# Nanobody edits against an Anaerococcus protein

The target is the large polyvalent protein associated domain-containing protein from Anaerococcus.

Target sequence: MTTLTTNYPYNNIVGKNYDKNLTTKEISKEVKKQAKKLYPEIKISARSEYNAIWINIKVKEENEETKEIRNNIQKLLNSYNYDKGDAMTDYFDSNFYGFVKLELI

Starting nanobody, numbered sequentially along its chain: QVQLQESGGGLVQAGGSLRLSCAASGTTFPIILMGWYRQAPGKEREFVAAIFIDGDPNYADSVKGRFTISRDNAKNTVYLQMNSLKPEDTAVYYCAVRDLGGSPRGNFDYWGQGTQVTVSS

Folding the sequences together gives this model.
């Protein structure tokens, strides 16, 4: 989940798995690995691109079950991030942009 | 170098609607976040709405339910549909973007020159 907020004071959200020494490449690989353990039958890809991580879940239909899987994997990805920004002051502060989406096949 | 061109501003009566557009050109990196800010005379610039490349929007409380942000990633264009306009929405509206080539920390990377929206009673 990518999050923008208007807070006073700033957001202070740090994911439980955040580690300043992990790269986006390392995070994307670990999240894909854990997601496959949670959902062995899903088709999932993960890539990193500079400051972004993209996780695609290939599904035959979009329904409540596949949306819940996407949401849970998004929560897993967010656990490696932080968000201390404040959109009111045009300020953003996170470790990466993280996106999990369903891809209909 | 990214250039931003806003359009769609103008004069409208209270209760009316306007649709703002902002097109980004000269891009080298994907535009990860596009947003709108506004500034009324004598006031600080304030956040209106923003939308990530995946379509995830965020709104200031003062515009929720009345304004809708959307984007067309193929055209690198962000839109702001403004409904139920009030005189207090009168301001210069600025488009702003962040691209993937910069840090995920800091301010917006590029700003437009602004478009005037005037809502008369």
């Amino acid at each position: 989940m990518t999050t923008l907020t208007t807070n006073y004071p700033y957001n202070n959200i740090v994911g439980k798995n955040y580690d300043k020494n992990l790269t986006t490449k390392e995070i994307s690989k670990e999240v894909k690995k854990q997601a496959k353990k949670l959902y062995p039958e899903i088709k999932i890809s993960a890539r990193s691109e500079y400051n972004a991580i993209w996780i695609n879940i290939k599904v035959k239909e979009e329904n409540e079950e596949t949306k819940e899987i996407r949401n849970n994997i998004q929560k897993l990805l967010n656990s490696y991030n932080y968000d201390k920004g404040d959109a009111m002051t045009d300020y953003f502060d996170s470790n990466f942009y993280g996106f999990v989406k369903l891809e209909l096949i | 170098q990214v250039q931003l061109q806003e359009s769609g501003g103008g004069l409208v009566q209270a209760g009316g609607s306007l649709r703002l557009s902002c097109a980004a050109s000269g891009t080298t990196f994907p535009i990860i976040l596009m947003g709108w800010y506004r500034q009324a005379p004598g006031k600080e610039r304030e956040f209106v709405a923003a939308i990530f490349i995946d379509g995830d929007p965020n709104y200031a409380d003062s515009v929720k339910g009345r304004f809708t942000i959307s984007r067309d990633n193929a055209k690198n264009t962000v839109y702001l549909q403004m409904n139920s306009l009030k005189p207090e929405d009168t301001a210069v509206y600025y488009c702003a973007v962040r691209d993937l080539g910069g840090s995920p920390r800091g301010n917006f990377d590029y700003w437009g020159q602004g478009t005037q929206v005037t809502v008369s009673s």

All structures and binding outcomes here are predictions from modelled interfaces, not measurements.

## Candidate 1

Does editing phenylalanine 52 to leucine in CDR2 make the binder stick better to the target?

No, predicted binding stays roughly where it was. The binder's Phe52 rests against target Tyr97 and Phe99, while leucine only grazes target Thr2 and Phe99. The contacts do not explain why losing this aromatic packing costs so little. The starting design remains the baseline.

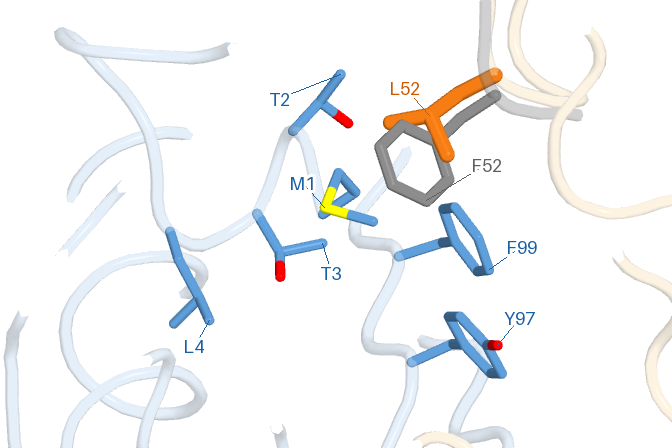
Phenylalanine 52 to leucine, with the old side chain gray, the new one orange and target residues, including Thr2, Tyr97 and Phe99, blue. Each close-up shows one of several predicted models, with close polar atoms joined by dashes; the discussion ignores those that don't recur across predictions.

## Candidate 2

Is leucine 100 to valine in CDR3 expected to increase the binder's affinity?

No; a large decrease is expected. Leu100 lies against target Glu49, Asn51 and Ala52, whereas the valine variant cannot be placed reliably. The shorter side chain may fail to reach this patch. Leucine stays.

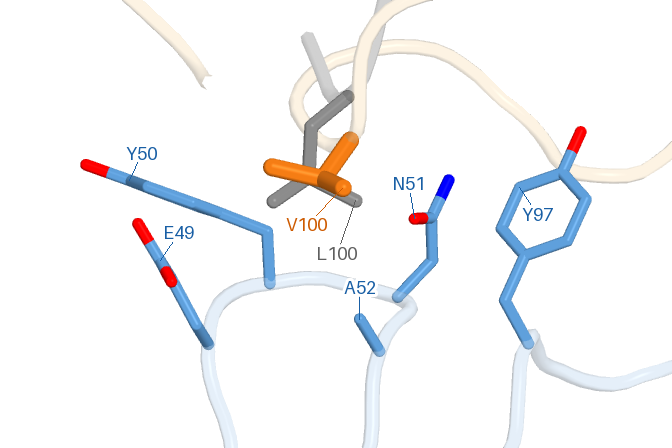
Leucine 100 to valine, beside target Glu49, Asn51 and Ala52.

## Candidate 3

Is the variant combining proline 30 to lysine, glycine 101 to arginine and asparagine 107 to glycine a weaker or stronger partner?

Stronger, the prediction suggests. In CDR1, Lys30 forms a salt bridge with target Glu49, despite the target's positive Arg47 nearby. In CDR3, Arg101 leans on target Tyr50. Neither position has a steady contact beforehand. Gly107 gives up asparagine's hydrogen bond to the backbone of target Asp90. The new contacts may outweigh that loss, but no single edit can take the credit. All three enter the baseline.

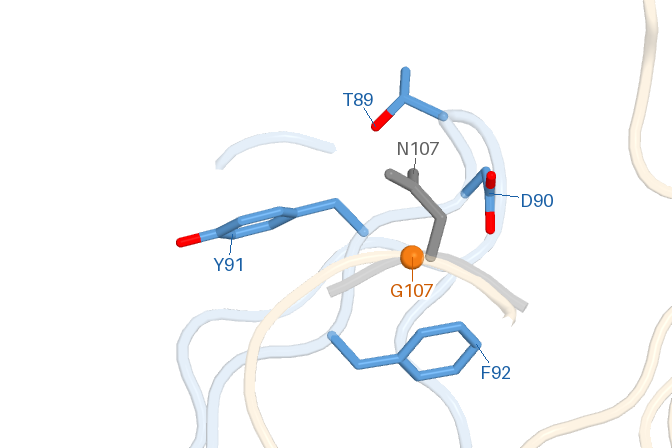
Asparagine 107 to glycine, beside target Asp90 and Phe92.

## Candidate 4

Following arginine 98 to lysine in CDR3, how does the binder compare with the baseline?

It is predicted to bind better, and Lys98 is carried forward. Lysine keeps the positive charge and the contact with target Phe92 but drops arginine's hydrogen bond to target Tyr97. The backbone of binder Ser103 now bonds to that tyrosine, while binder Pro104 gains contacts with target Ser94 and Phe96. The slimmer side chain perhaps lets the loop settle closer.

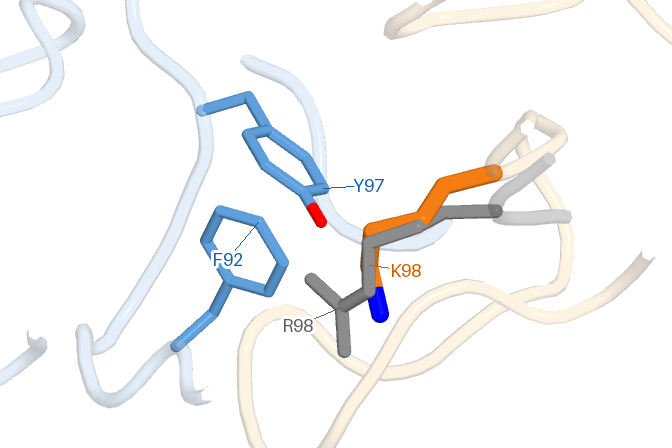
Arginine 98 to lysine, beside target Phe92 and Tyr97.

## Candidate 5

Do isoleucine 53 to glutamine and arginine 105 to valine make the binder stick better?

No, they make predicted binding worse, and both are dropped. In CDR2, polar Gln53 retains isoleucine's contact with target Trp54 but loses target Phe99. In CDR3, Val105 touches target Asp93 but cannot replace arginine's hydrogen bonds to target Tyr82 and Asn95. Either loss could be responsible.

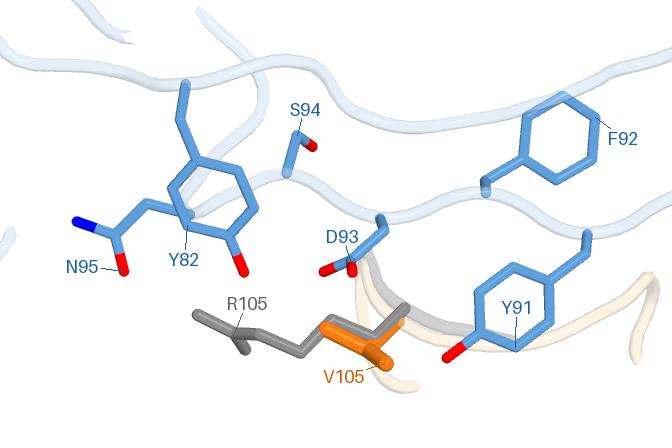
Arginine 105 to valine, beside target Tyr82, Asp93 and Asn95.

## Candidate 6

Are isoleucine 32 to tyrosine and isoleucine 53 to asparagine expected to increase affinity?

No; a large decrease is expected. These CDR1 and CDR2 isoleucines together cover the target's aromatic Trp54, Tyr97 and Phe99. The edited binder has no dependable modelled position, so crowding by tyrosine and a poor hydrophobic match for asparagine are only possible explanations. The baseline stands.

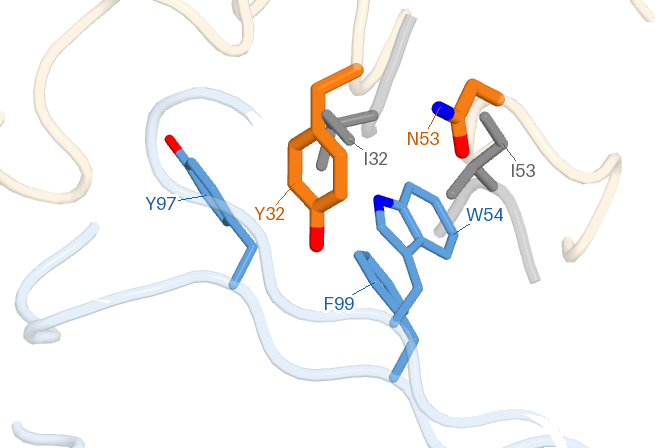
Isoleucine 32 to tyrosine and isoleucine 53 to asparagine, beside target Trp54, Tyr97 and Phe99.

## Candidate 7

With aspartate 56 to glutamate and leucine 100 to isoleucine, is the binder a weaker or stronger partner?

Neither, by prediction. The longer Glu56 in CDR2 firms up a glancing contact with target Thr2. Ile100 keeps leucine's contacts with target Glu49 and Tyr50 and adds target Ala52. Both edits preserve the side chain's chemical character, which may explain the tolerance. Neither is kept.

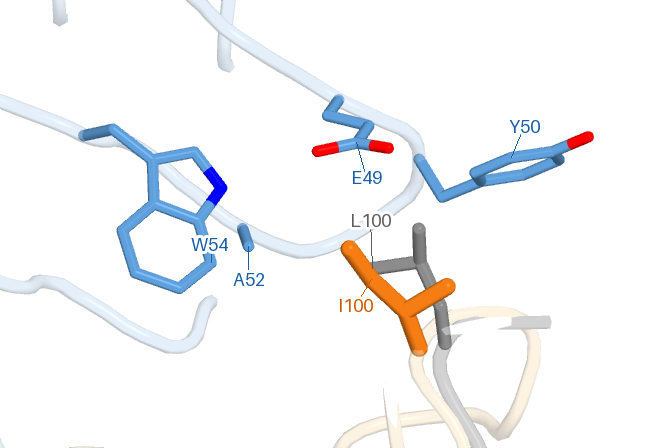
Leucine 100 to isoleucine, beside target Glu49, Tyr50 and Ala52.

## Candidate 8

Following serine 103 to proline in CDR3, how does binding compare with the baseline?

Predicted binding is better, and Pro103 joins the baseline. Serine's backbone hydrogen bond to target Tyr97 disappears, and proline only brushes target Asn51 and Tyr97. The gains lie elsewhere: binder Lys30, Asp54 and Asp56 now rest against target Glu49, Trp54 and Met1, respectively. Proline restricts backbone motion, so it may hold the loop in a favorable shape.

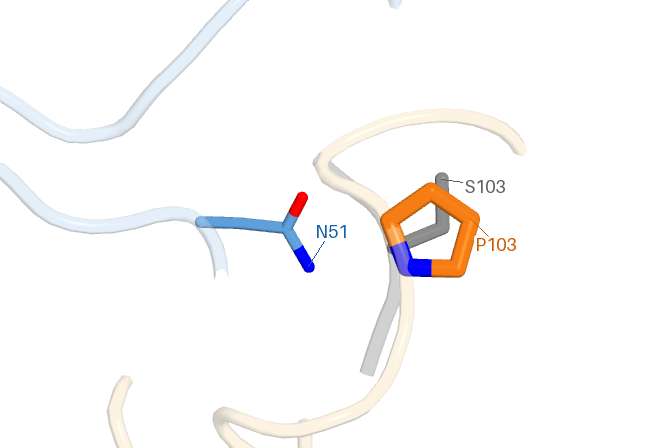
Serine 103 to proline, beside target Asn51.

## Candidate 9

Do lysine 30 to arginine and asparagine 58 to arginine tighten the binder's hold?

No, modelled binding worsens, so neither is adopted. Arg30 preserves the salt bridge with target Glu49. In CDR2, however, Arg58 loses asparagine's packing against target Leu4 and the hydrogen bond to its backbone. Binder Leu33 and Phe52 also let go of that leucine. This points toward position 58, although the edits are not tested separately.

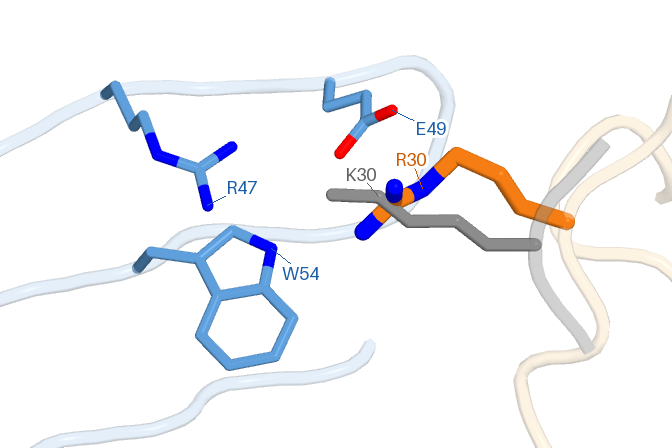
Lysine 30 to arginine, beside target Arg47, Glu49 and Trp54.

## Candidate 10

Is arginine 105 to histidine expected to raise affinity?

No; a decrease is expected. Arginine lies against target Asp93 and hydrogen-bonds to the backbone of target Ser94, while the shorter histidine bonds only to that aspartate. Binder Leu100 and Pro104 also lose contacts with target Asn51 and Phe96, suggesting a looser CDR3. The baseline is unchanged.

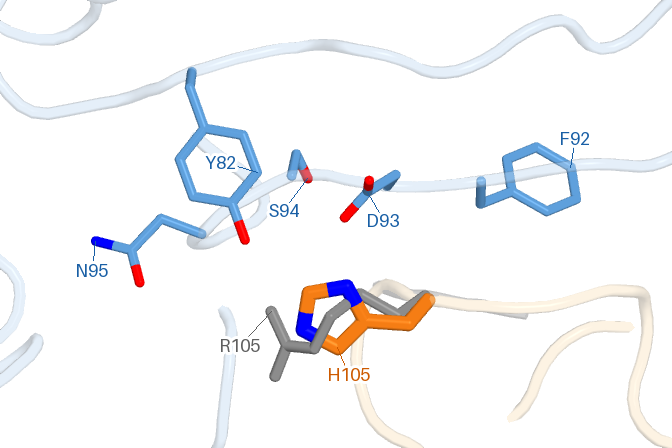
Arginine 105 to histidine, beside target Tyr82, Asp93 and Ser94.

## Candidate 11

Is the variant carrying lysine 30 to tyrosine, phenylalanine 52 to alanine and phenylalanine 108 to tyrosine a weaker or stronger partner?

Much weaker, according to the prediction. Tyr30 trades the salt bridge with target Glu49 for contact with target Tyr50. Tiny Ala52 loses the ring's contacts with target Thr2, Leu4, Tyr97 and Phe99. In CDR3, Tyr108 touches target Asp90 and Phe92 but lacks the earlier backbone hydrogen bond to that aspartate. These losses may add up, and all three edits are discarded.

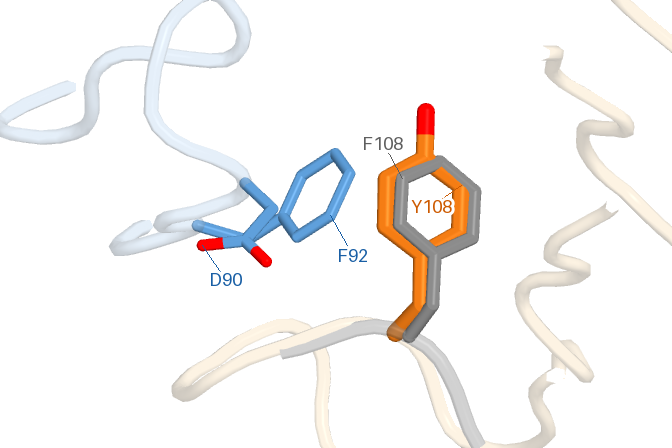
Phenylalanine 108 to tyrosine, beside target Asp90 and Phe92.

## Candidate 12

After isoleucine 32 to valine, how does the binder compare with the baseline?

It is predicted to bind comparably. Valine is one carbon smaller but still meets target Tyr97 and Phe99, so a compact, branched hydrophobic side chain seems sufficient here. The baseline keeps Ile32.

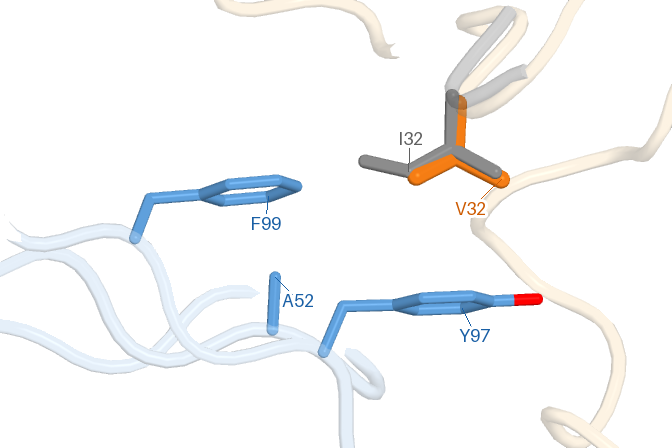
Isoleucine 32 to valine, beside target Tyr97 and Phe99.

## Candidate 13

Does aspartate 54 to threonine in CDR2 make the binder stick better?

No, it makes computed binding worse. Aspartate touches target Trp54 and Phe99, whereas threonine keeps only the latter. Binder Leu33 and Asn58 also lose their hold on target Leu4, so the edit may shift how neighboring residues sit. Asp54 stays.

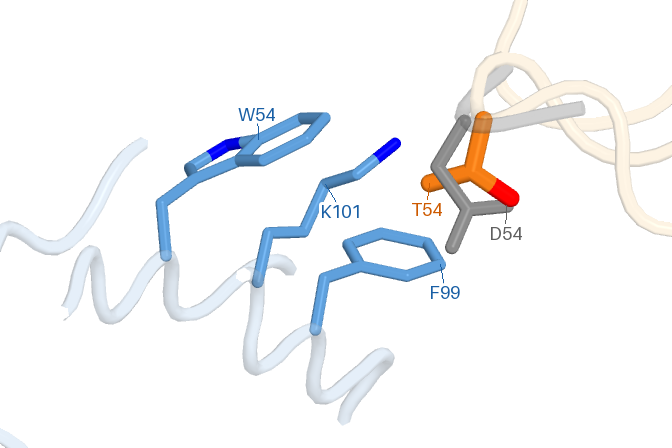
Aspartate 54 to threonine, beside target Trp54, Phe99 and Lys101.

## Candidate 14

Is lysine 98 to isoleucine expected to increase affinity?

No; a decrease is expected, and lysine is retained. Both side chains contact target Phe92, but with isoleucine, binder Lys30, Asp54 and Leu100 each lose an interaction, with target Glu49, Trp54 and Asn51, respectively. A branched, uncharged residue may support the loops less well than flexible lysine.

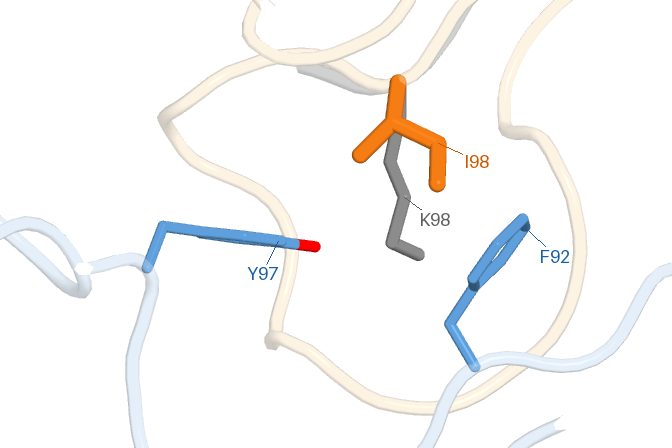
Lysine 98 to isoleucine, beside target Phe92 and Tyr97.

## Candidate 15

Is the phenylalanine 52 to tyrosine variant a weaker or stronger partner?

Weaker, as modelled. The ring still meets target Tyr97 and Phe99 but loses target Thr2 and Leu4. The added hydroxyl may be hard to accommodate beside the target's N-terminal segment, where binder Leu33 and Asp56 also lose contacts. Phe52 remains.

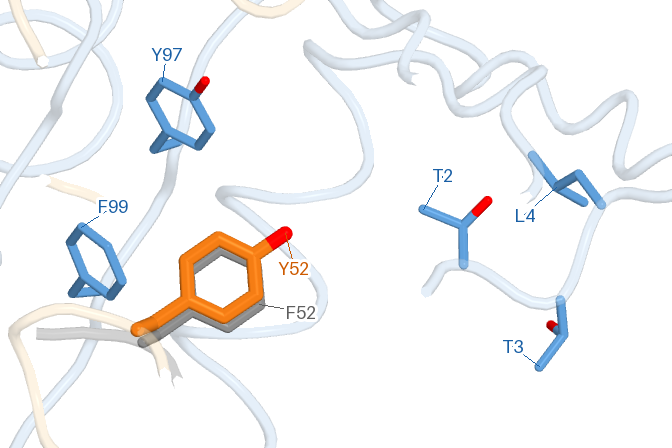
Phenylalanine 52 to tyrosine, beside target Thr2, Leu4, Tyr97 and Phe99.

## Candidate 16

Following glycine 106 to valine in CDR3, how does the binder fare against the baseline?

It is predicted to bind worse. Glycine makes a backbone-to-backbone hydrogen bond with target Phe92, which valine merely skims. That close approach probably depends on glycine's small size or backbone freedom, and Gly106 is kept.

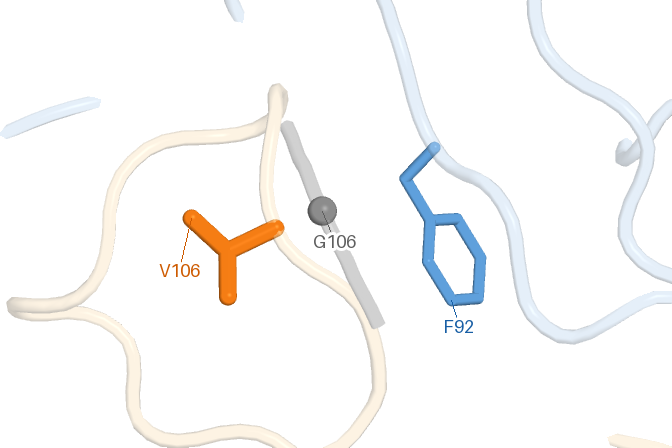
Glycine 106 to valine, beside target Phe92.

## Candidate 17

Does lysine 98 to phenylalanine improve the binder's grip?

No, predicted binding is far worse. Lysine lies against target Phe92, and a second ring might seem a natural partner, but the variant yields no trustworthy bound arrangement. A rigid, bulky ring may not fit, or the positive charge may matter. Lys98 stays.

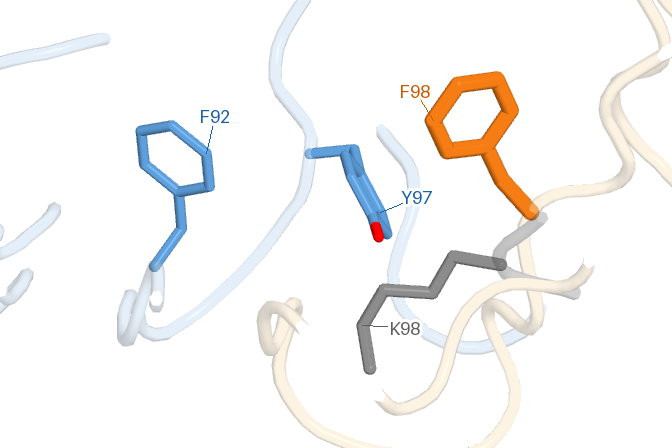
Lysine 98 to phenylalanine, beside target Phe92 and Tyr97.

## Candidate 18

Are lysine 30 to leucine and aspartate 56 to asparagine expected to raise affinity?

No; a decrease is expected, and both are set aside. Leu30 touches target Trp54 but cannot form lysine's salt bridge with target Glu49. Asn56 loses aspartate's contact with target Met1. The missing charge pair is a plausible cause, though either edit could contribute.

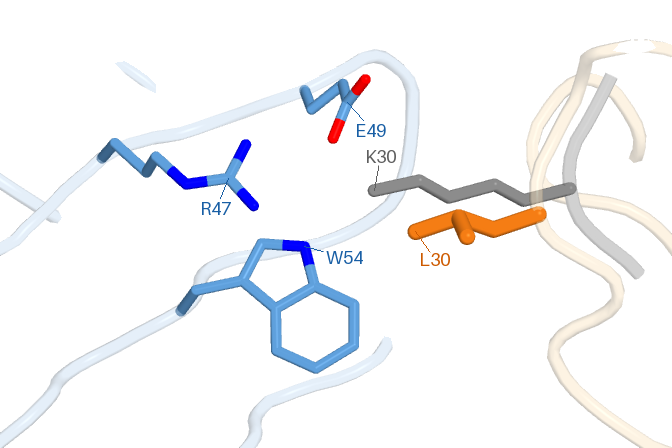
Lysine 30 to leucine, beside target Arg47, Glu49 and Trp54.

## Candidate 19

Is the variant with aspartate 99 to leucine and arginine 105 to histidine, both in CDR3, a weaker or stronger partner?

Stronger, the prediction indicates, and both edits enter the baseline. His105 keeps arginine's contacts with target Asp93 and Ser94 and adds a hydrogen bond to target Tyr82. Binder Leu100 gains packing against target Ala52 and Tyr97, though it loses its backbone bond to target Asn51.

Histidine alone is unfavorable on the same baseline in candidate 10, so Leu99 makes the difference, by itself or in partnership with it. Neither residue at binder position 99 touches the target steadily, suggesting an indirect effect on loop shape.

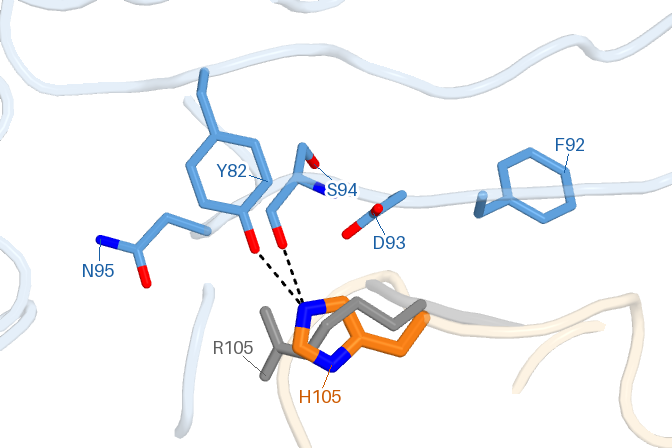
Arginine 105 to histidine, beside target Tyr82, Asp93, Ser94 and Asn95.

## The final design

Candidate 19 is the best overall, with predicted binding far better than at the start. It carries Lys30, Lys98, Leu99, Arg101, Pro103, His105 and Gly107.

Final sequence: QVQLQESGGGLVQAGGSLRLSCAASGTTFKIILMGWYRQAPGKEREFVAAIFIDGDPNYADSVKGRFTISRDNAKNTVYLQMNSLKPEDTAVYYCAVKLLRGPPHGGFDYWGQGTQVTVSS

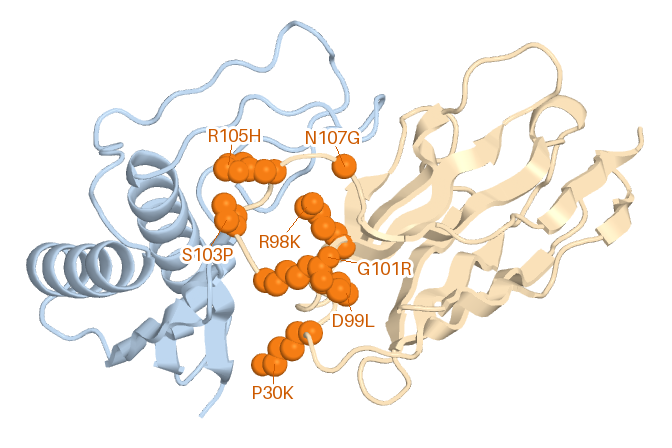
The whole final complex, with the target pale blue, the binder pale orange and side chains that differ from the start as orange spheres.

## What this target wants from a binder

The predictions favor hydrophobic cover for the target's Trp54, Tyr97 and Phe99: isoleucine or valine at binder position 32, with Phe52 and Ile53, flanked by Asp54. They also favor keeping binder Leu33 and Asn58 against target Leu4. Near target Glu49, the preferred designs have a positive side chain at binder position 30 and a leucine-sized one at 100.

Along the target loop from Ala87 to Phe96, the predictions favor a closely fitted CDR3, with slender Lys98, rigid Pro103, and backbone hydrogen bonds from Pro104, Gly106 and Phe108. Binder position 105 appears to suit a hydrogen-bonding side chain, with histidine favored only alongside Leu99. The framework's Tyr37, Arg45, Phe47 and Trp111 also meet this loop, including a salt bridge from Arg45 to target Asp90, but no candidate tests them.

In the binder, the predictions argue against tyrosine at 52, threonine at 54, isoleucine or phenylalanine at 98, and valine at 100 or 106. Uncharged residues at 30, polar ones at 53 and arginine at 58 also look unfavorable, though that evidence comes only from combined edits.